A binding site that mixes oily and charged side chains poses a problem of balance: a partner has to cover nonpolar surface while leaving nearby charges either hydrated or paired. The target here, a DUF2059 domain-containing protein, presented such a site, with valines, isoleucines, leucines and tyrosines lying among lysines and an arginine, almost all on helices.

The target sequence was: MTQTLNAILLDPTRRPAVVTDLQTLVDQEVSDSGGVSGAVIKTGYATVKKVKPGIVTSAVDKMLPDFATALEPFYADYRASAGTDFGAYLSARPAEAANALLGVSDSRANGSSSEAIKKVYAKLRPQGQKNVEEALPRLGRLIDQHAKG

The starting binder, a nanobody of 126 residues, was: EVQLVESGGGLVQAGGSLRLFCAASGFDFDLSVMAWLRQAPGKRREWVADIDIDGITNYADSVKDRFTISRDNAKNTVSLQMNSLKPEDTAIYFCARLPPEVDEDFVLVLAFYIYWGQGTQVTVSS

The two are predicted to dock like this:
């Protein structure tokens, strides 16, 4: 009866649209990046898509169940509150929310047999957290939209 | 401090050749995929070539068989030999650092390892 994020986001009829919308969210966050950092982010994003076409969509789809599980406690608390904007809810606790989401990739990095990946991931983890924190408003509103419709 | 300094650009006639160089410092060069990108006037930056940590190369179709990317891990340099140059090759060329692998599991974080320098101008006259 109570809608969980798993029920909302992983419904087989909804999931393709959820994945598409999440890919659009990534495109929008990259597009809205400004300054020198934003130019680097845009070039890196375009380069990744050229080197491995479809990797962003594939990553989103593959990781979506784990992301939903990671956010479930936040969504449950949000639904118990008087709040009407999940993006605002997540943005009020940005480090906590971002670290929960990144915990998915942290586990996979820790399990990697590649020392190169482990070293590079560790150096980038703080920037990854900042990027996820900046995306929380859009992410929460995306989730609210799918929960209502 | 991460630095990528490109050099070797200039003016060349169509059919000619240039060799670009990129001096890298401030990061683990041996753990990085290195790439060349270019940006023509009024266009978005586009990928040209890359070379992975094992020396495996990939090229954009538009430059395949004309350009050769190489790396020297002892000197922390990457180069781009450009032959049979065409006016459409006119662009600012950027050296870039990429993560050792771009994988579904890590793209959320590793995409931000990507870094590029100030660029060097290549102008090919007809």
């Amino acid at each position: 009866m109570t809608q969980t994020l798993n029920a909302i986001l992983l419904d087989p009829t909804r999931r393709p649209a959820v994945v598409t919308d999440l890919q659009t969210l990534v495109d929008q966050e990259v597009s809205d990046s400004g300054g020198v950092s934003g130019a680097v982010i845009k070039t890196g994003y375009a380069t990744v898509k050229k080197v491995k076409p479809g990797i962003v969509t594939s990553a989103v789809d593959k990781m979506l169940p784990d992301f939903a599980t990671a956010l479930e406690p936040f969504y449950a608390d949000y639904r118990a509150s008087a709040g009407t904007d999940f993006g605002a809810y997540l943005s009020a606790r940005p480090a906590e929310a971002a670290n929960a989401l990144l915990g998915v990739s942290d586990s996979r990095a820790n399990g990697s047999s590649s020392e190169a990946i482990k070293k590079v991931y560790a150096k980038l983890r703080p920037q990854g957290q900042k990027n996820v924190e900046e995306a929380l408003p859009r992410l929460g509103r995306l989730i609210d939209q799918h929960a209502k419709g | 401090e991460v630095q990528l300094v490109e050099s070797g650009g200039g003016l060349v006639q169509a059919g000619g050749s240039l060799r670009l160089f990129c001096a890298a410092s401030g990061f683990d060069f041996d753990l990085s995929v290195m790439a060349w990108l270019r940006q023509a006037p009024g266009k978005r930056r586009e990928w040209v070539a890359d070379i992975d940590i094992d020396g495996i190369t990939n090229y954009a179709d538009s430059v395949k068989d004309r350009f050769t990317i190489s790396r020297d891990n002892a000197k922390n340099t990457v180069s781009l030999q450009m032959n049979s140059l065409k006016p459409e090759d006119t662009a600012i060329y950027f050296c870039a650092r990429l993560p050792p692998e771009v994988d579904e599991d890590f793209v959320l974080v590793l995409a931000f390892y990507i870094y590029w320098g100030q660029g060097t101008q290549v102008t090919v006259s007809s």

All structures and binding outcomes described here were predicted by a model, and none was measured experimentally. Residues are numbered sequentially along each chain, without an antibody numbering scheme. Every mutant was made from the best binder up to that point, termed the parent sequence.

The first mutation was Y to E at position 113, in the binder's third complementarity-determining region (CDR3), where tyrosine rested against target V120 and L124. It made predicted binding weaker, and the parent sequence was retained. The model could not place the mutant reliably, plausibly because a charged carboxylate was a poor substitute for a ring on this nonpolar surface.

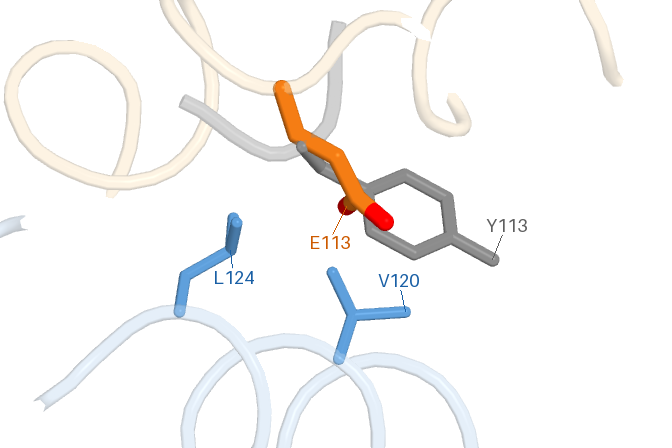
Y to E at position 113 is shown with the old side chain in gray, the new one in orange, and target V120 and L124 in blue. In every panel, a dashed line is a polar contact in that particular model; the discussion ignores those that don't recur across predictions.

Also in CDR3, L to F at position 110 replaced a leucine that touched target V120 and Y121. Put simply, the binder was predicted to stick more tightly, and this mutant became the parent sequence. Phenylalanine kept those contacts and reached target I117 and L124, while binder E104 gained contact with target I55. The broader ring probably covered the hydrophobic helix face more completely.

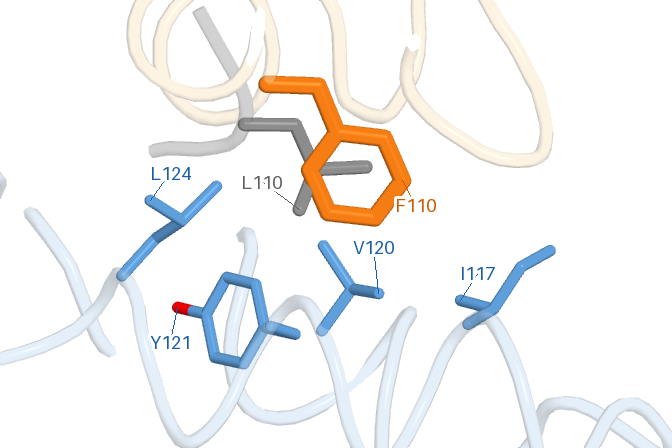
L to F at position 110 is shown with target I117, V120, Y121 and L124.

I to Y at position 114 altered a CDR3 residue lying against target G44 and T47. Per the model, it probably left recognition intact, and isoleucine was kept. Tyrosine additionally reached target V48, with no evident benefit.

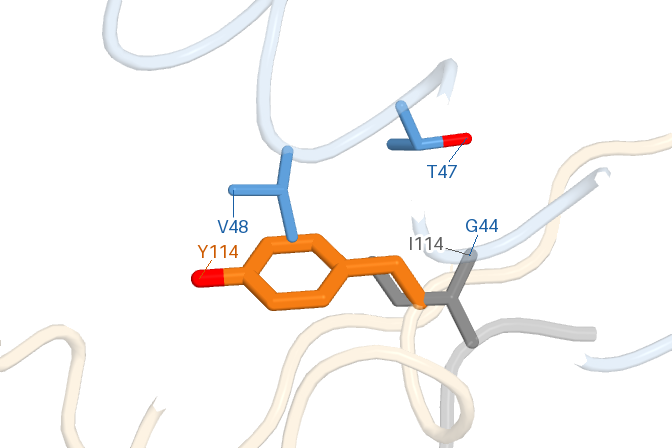
I to Y at position 114 is shown with target G44, T47 and V48.

V to L at position 102 lengthened a CDR3 residue that touched target V48 and formed a backbone hydrogen bond with target K52. In terms of predicted binding, this was an improvement, and it was carried forward. Leucine kept the hydrogen bond but lost the V48 contact, so the contacts did not explain the gain.

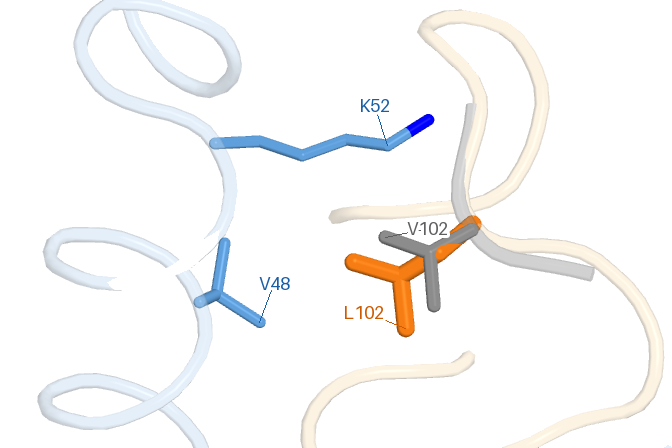
V to L at position 102 is shown with target V48 and K52.

L to E at position 102 then put an acid in place of the leucine hydrogen-bonded to target K52. This made computed binding far weaker. Glutamate only grazed K52, binder E104 lost its salt bridge to target K62, and binder V107 parted from target V48. A charge here may have unsettled the surrounding loop.

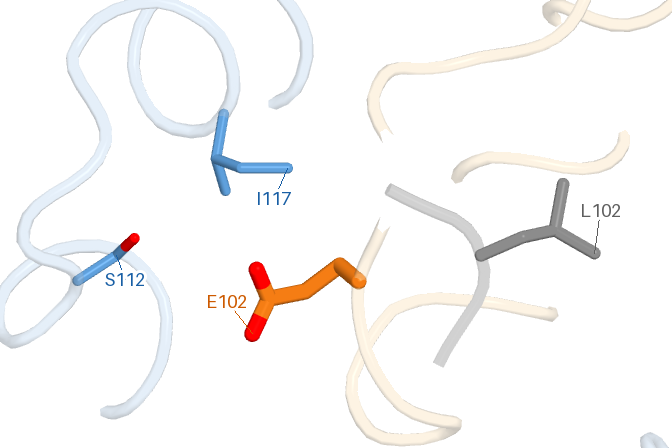
L to E at position 102 is shown with target S112 and I117, the old binder superimposed on the new pose.

F to R at position 110 replaced the ring spanning target I117, V120, Y121 and L124. The resulting binder was expected to stick far less tightly. No dependable arrangement of the complex emerged, consistent with the cost of burying a positive charge among hydrophobic side chains.

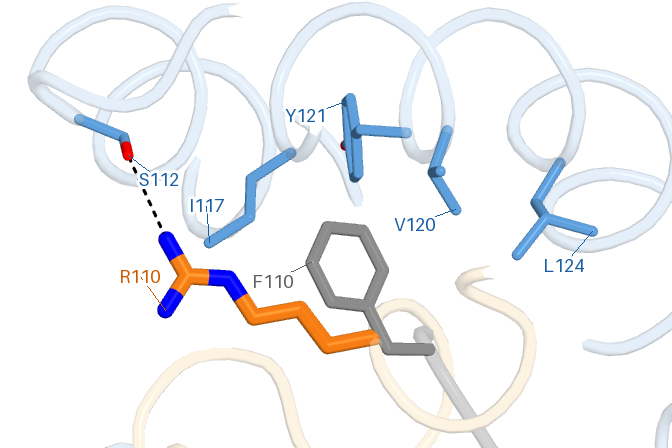
F to R at position 110 is shown with target S112, I117, V120, Y121 and L124.

A double mutant combined L to I at position 31, in CDR1, with Y to K at position 113. The leucine had touched target A116 and K119, and the tyrosine target V120 and L124. Per the model, the pair probably impaired recognition severely, and the binder's placement became uncertain. Loss of the tyrosine was a likely contributor, although the mutation at position 31 was never examined alone.

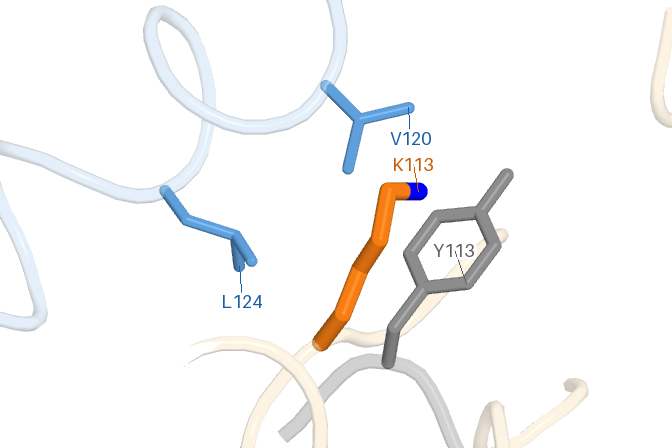
Y to K at position 113 is shown with target V120 and L124.

In CDR2, I to Y at position 53 enlarged a residue that only brushed target A116. For predicted binding, this was a step backward. Tyrosine settled against A116, but the salt bridge between binder E104 and target K62 disappeared, suggesting that the added bulk was accommodated at a cost elsewhere.

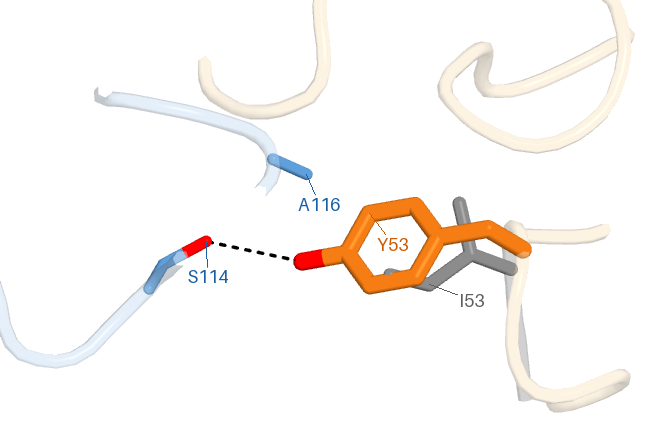
I to Y at position 53 is shown with target S114 and A116.

Y to E at position 113 was repeated in the parent sequence carrying L102 and F110, where the tyrosine still covered target V120 and L124. It made modelled binding far weaker. Again the complex could not be modelled with confidence, and the intervening mutations apparently did not compensate for the missing ring.

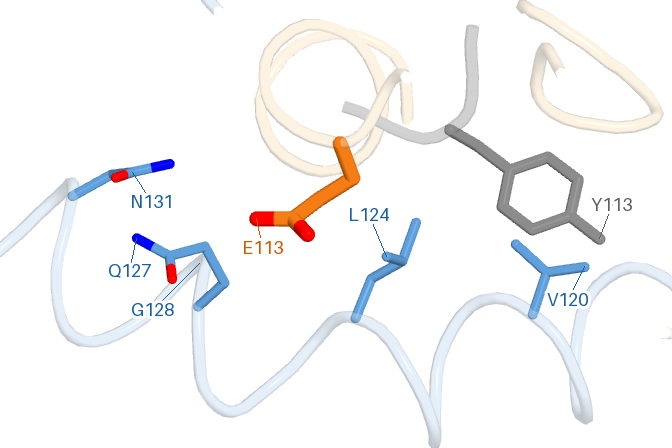
Y to E at position 113 is shown with target V120, L124, Q127, G128 and N131.

L to D at position 102 introduced a short acid where leucine made its backbone hydrogen bond to target K52. In short, the binder was predicted to hold far less tightly. Aspartate lay against K52 and formed a salt bridge with it, but the binder shifted: its F106 gained target Y121, while its V107 and L108 lost target V48 and A59, respectively. The ion pair seemingly could not repay the disturbed packing.

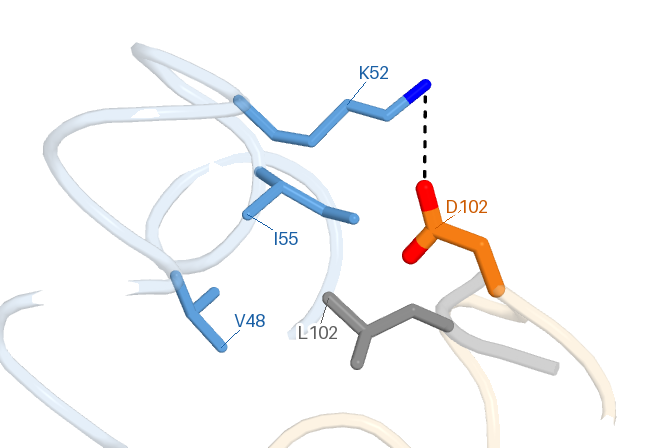
L to D at position 102 is shown with target V48, K52 and I55.

E to N at position 101 removed the charge from a CDR3 residue resting on target I117. According to the model, recognition was probably unaffected, and the parent sequence stayed as it was. Asparagine still touched I117, although binder L102 lost its hydrogen bond to target K52. The charge at position 101 therefore appeared dispensable.

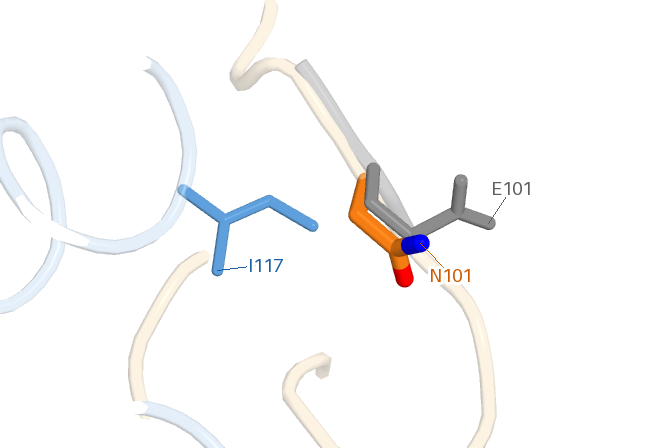
E to N at position 101 is shown with target I117.

Y to L at position 113 exchanged the ring on target V120 and L124 for a smaller, aliphatic group. In terms of computed binding, this was a large step backward. The model found no trustworthy placement, which suggested that hydrophobicity alone was insufficient and that tyrosine's size, flat shape or hydroxyl mattered.

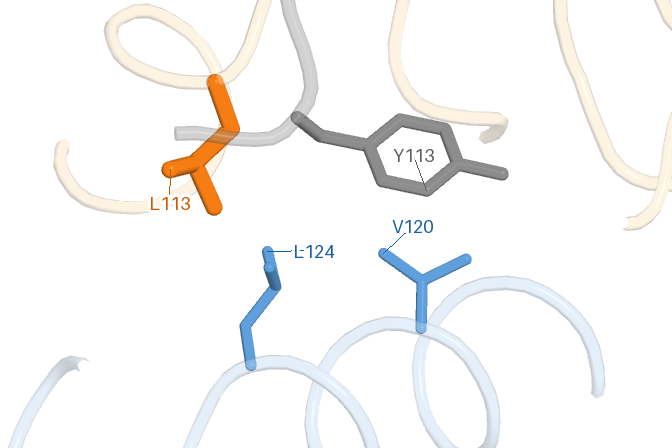
Y to L at position 113 is shown with target V120 and L124, the mutant superimposed on the earlier pose.

F to I at position 110 substituted a branched side chain for the ring contacting target I117, V120, Y121 and L124. It made predicted binding weaker. Isoleucine reached only V120 and Y121, as the original leucine had, supporting the inference that the ring's reach was useful. Elsewhere, binder F106 gained target Y121 and binder L108 lost target A59.

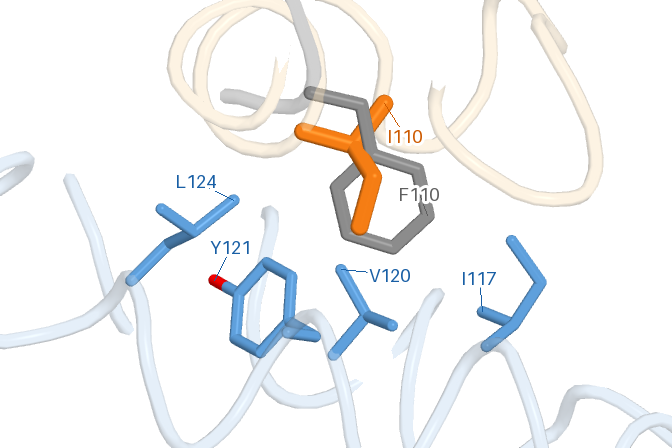
F to I at position 110 is shown with target I117, V120, Y121 and L124.

A to L at position 111 and F to P at position 112 were made together in CDR3. The alanine had only skimmed target G44, Y45 and V48, whereas the phenylalanine lay against target I41 and N131. Put simply, the pair was predicted to tighten binding, and both entered the parent sequence. Leucine pressed against target Y45 and V48, while proline made only glancing contact with target V40, I41, L124 and Q127.

The effects spread further. Binder F106 gained target Y121, and the binder's framework residue W116 formed a hydrogen bond to target T47. Meanwhile, binder L102 lost its hydrogen bond to target K52, E104 its salt bridge to target K62, and L108 its contact with target A59. Leucine may have filled spare room and proline may have stiffened the loop, but neither could be credited separately.

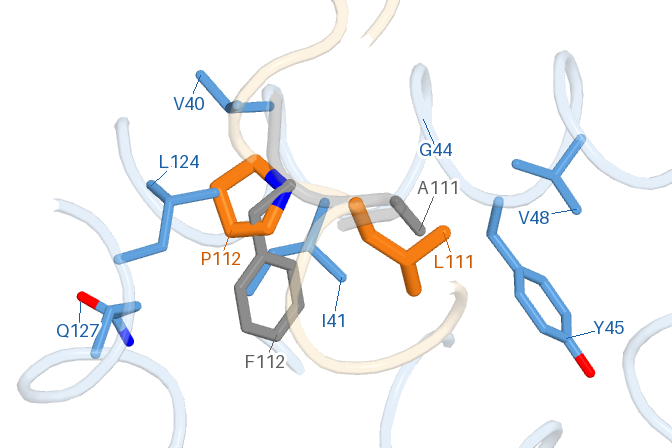
A to L at position 111 and F to P at position 112 are shown with target V40, I41, G44, Y45, V48, L124 and Q127.

F to R at position 110 was repeated in this background, where the ring touched target V120, Y121 and L124. Per the model, it probably impaired recognition greatly. As before, the binder could not be positioned reliably, presumably because this nonpolar patch did not accommodate a charge.

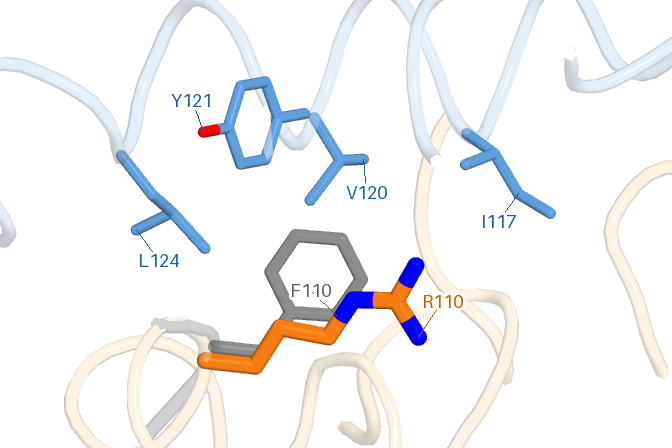
F to R at position 110 is shown with target I117, V120, Y121 and L124.

I to Y at position 114 was also revisited, with isoleucine still against target G44 and T47. For modelled binding, it was this time a step backward. Tyrosine again reached target V48, but binder L102 and L111 both lost contact with that residue. L102 gained target V51 and its hydrogen bond to target K52, while binder E104 traded contact with target I55 for a hydrogen bond to target S58. Competition for space around V48 could explain why a ring tolerated alongside binder A111 was unfavorable alongside L111.

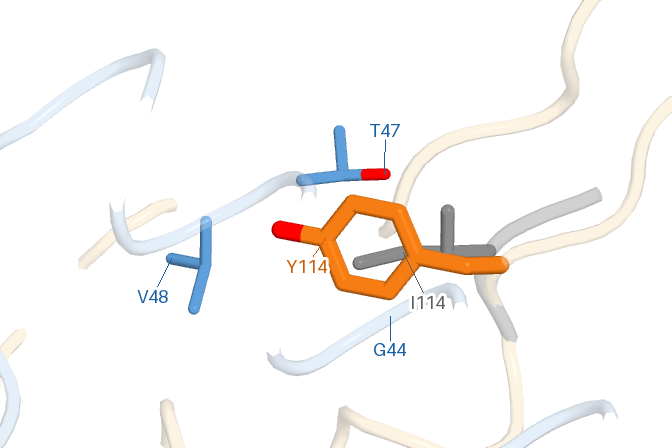
I to Y at position 114 is shown with target G44, T47 and V48.

V to L at position 109 was combined with P to F at position 112. The CDR3 valine had rested on target Y121, and the proline had lightly touched target V40, I41, L124 and Q127. Together the mutations made predicted binding weaker, and neither was kept. Leucine added target L124, the restored phenylalanine recovered target I41 and N131, and binder F110 regained target I117. These added contacts did not explain the decline, which could not be assigned to either mutation alone.

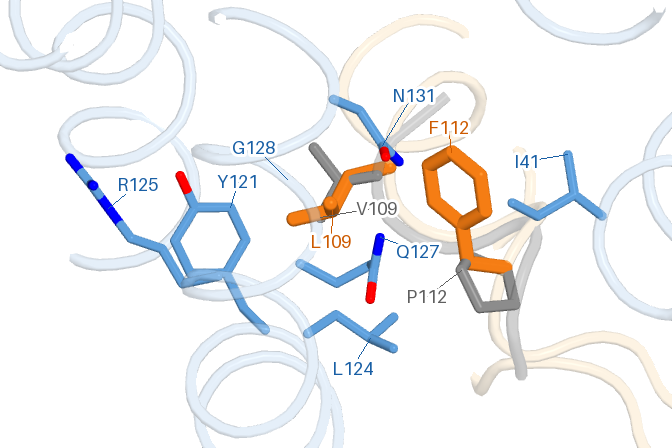
V to L at position 109 and P to F at position 112 are shown with target I41, Y121, L124, R125, Q127, G128 and N131.

The best design thus carried V to L at position 102, L to F at position 110, A to L at position 111 and F to P at position 112. It was predicted to bind far better than the starting nanobody, with a confidently modelled interface.

Its sequence was: EVQLVESGGGLVQAGGSLRLFCAASGFDFDLSVMAWLRQAPGKRREWVADIDIDGITNYADSVKDRFTISRDNAKNTVSLQMNSLKPEDTAIYFCARLPPELDEDFVLVFLPYIYWGQGTQVTVSS

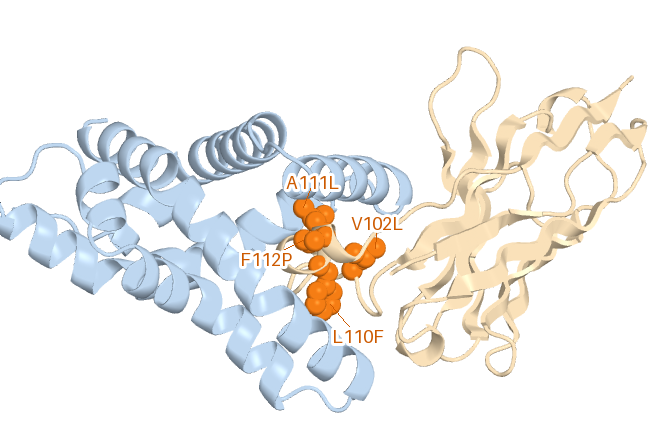
The whole final complex is shown with the target in pale blue, the binder in pale orange, and side chains that differ from the start as orange spheres.

Overall, the predictions favored a largely hydrophobic CDR3 spread across the target's helices. Aromatic residues at binder positions 110 and 113 suited the patch around target V120, Y121 and L124, where both charged and aliphatic alternatives fared worse. Around target V48, the preferred binder residues were leucine at 102, leucine at 111 together with proline at 112, and isoleucine at 114. Binder L31, P100, F106, V107 and W116 supplied further packing, and binder D105 paired with target K62 and R108, although none of these was varied alone. The predictions argued against acids at binder position 102, even with a lysine available to pair with, and against tyrosine at 53 or, once L111 and P112 were present, at 114. Additional contacts alone did not assure better predicted binding.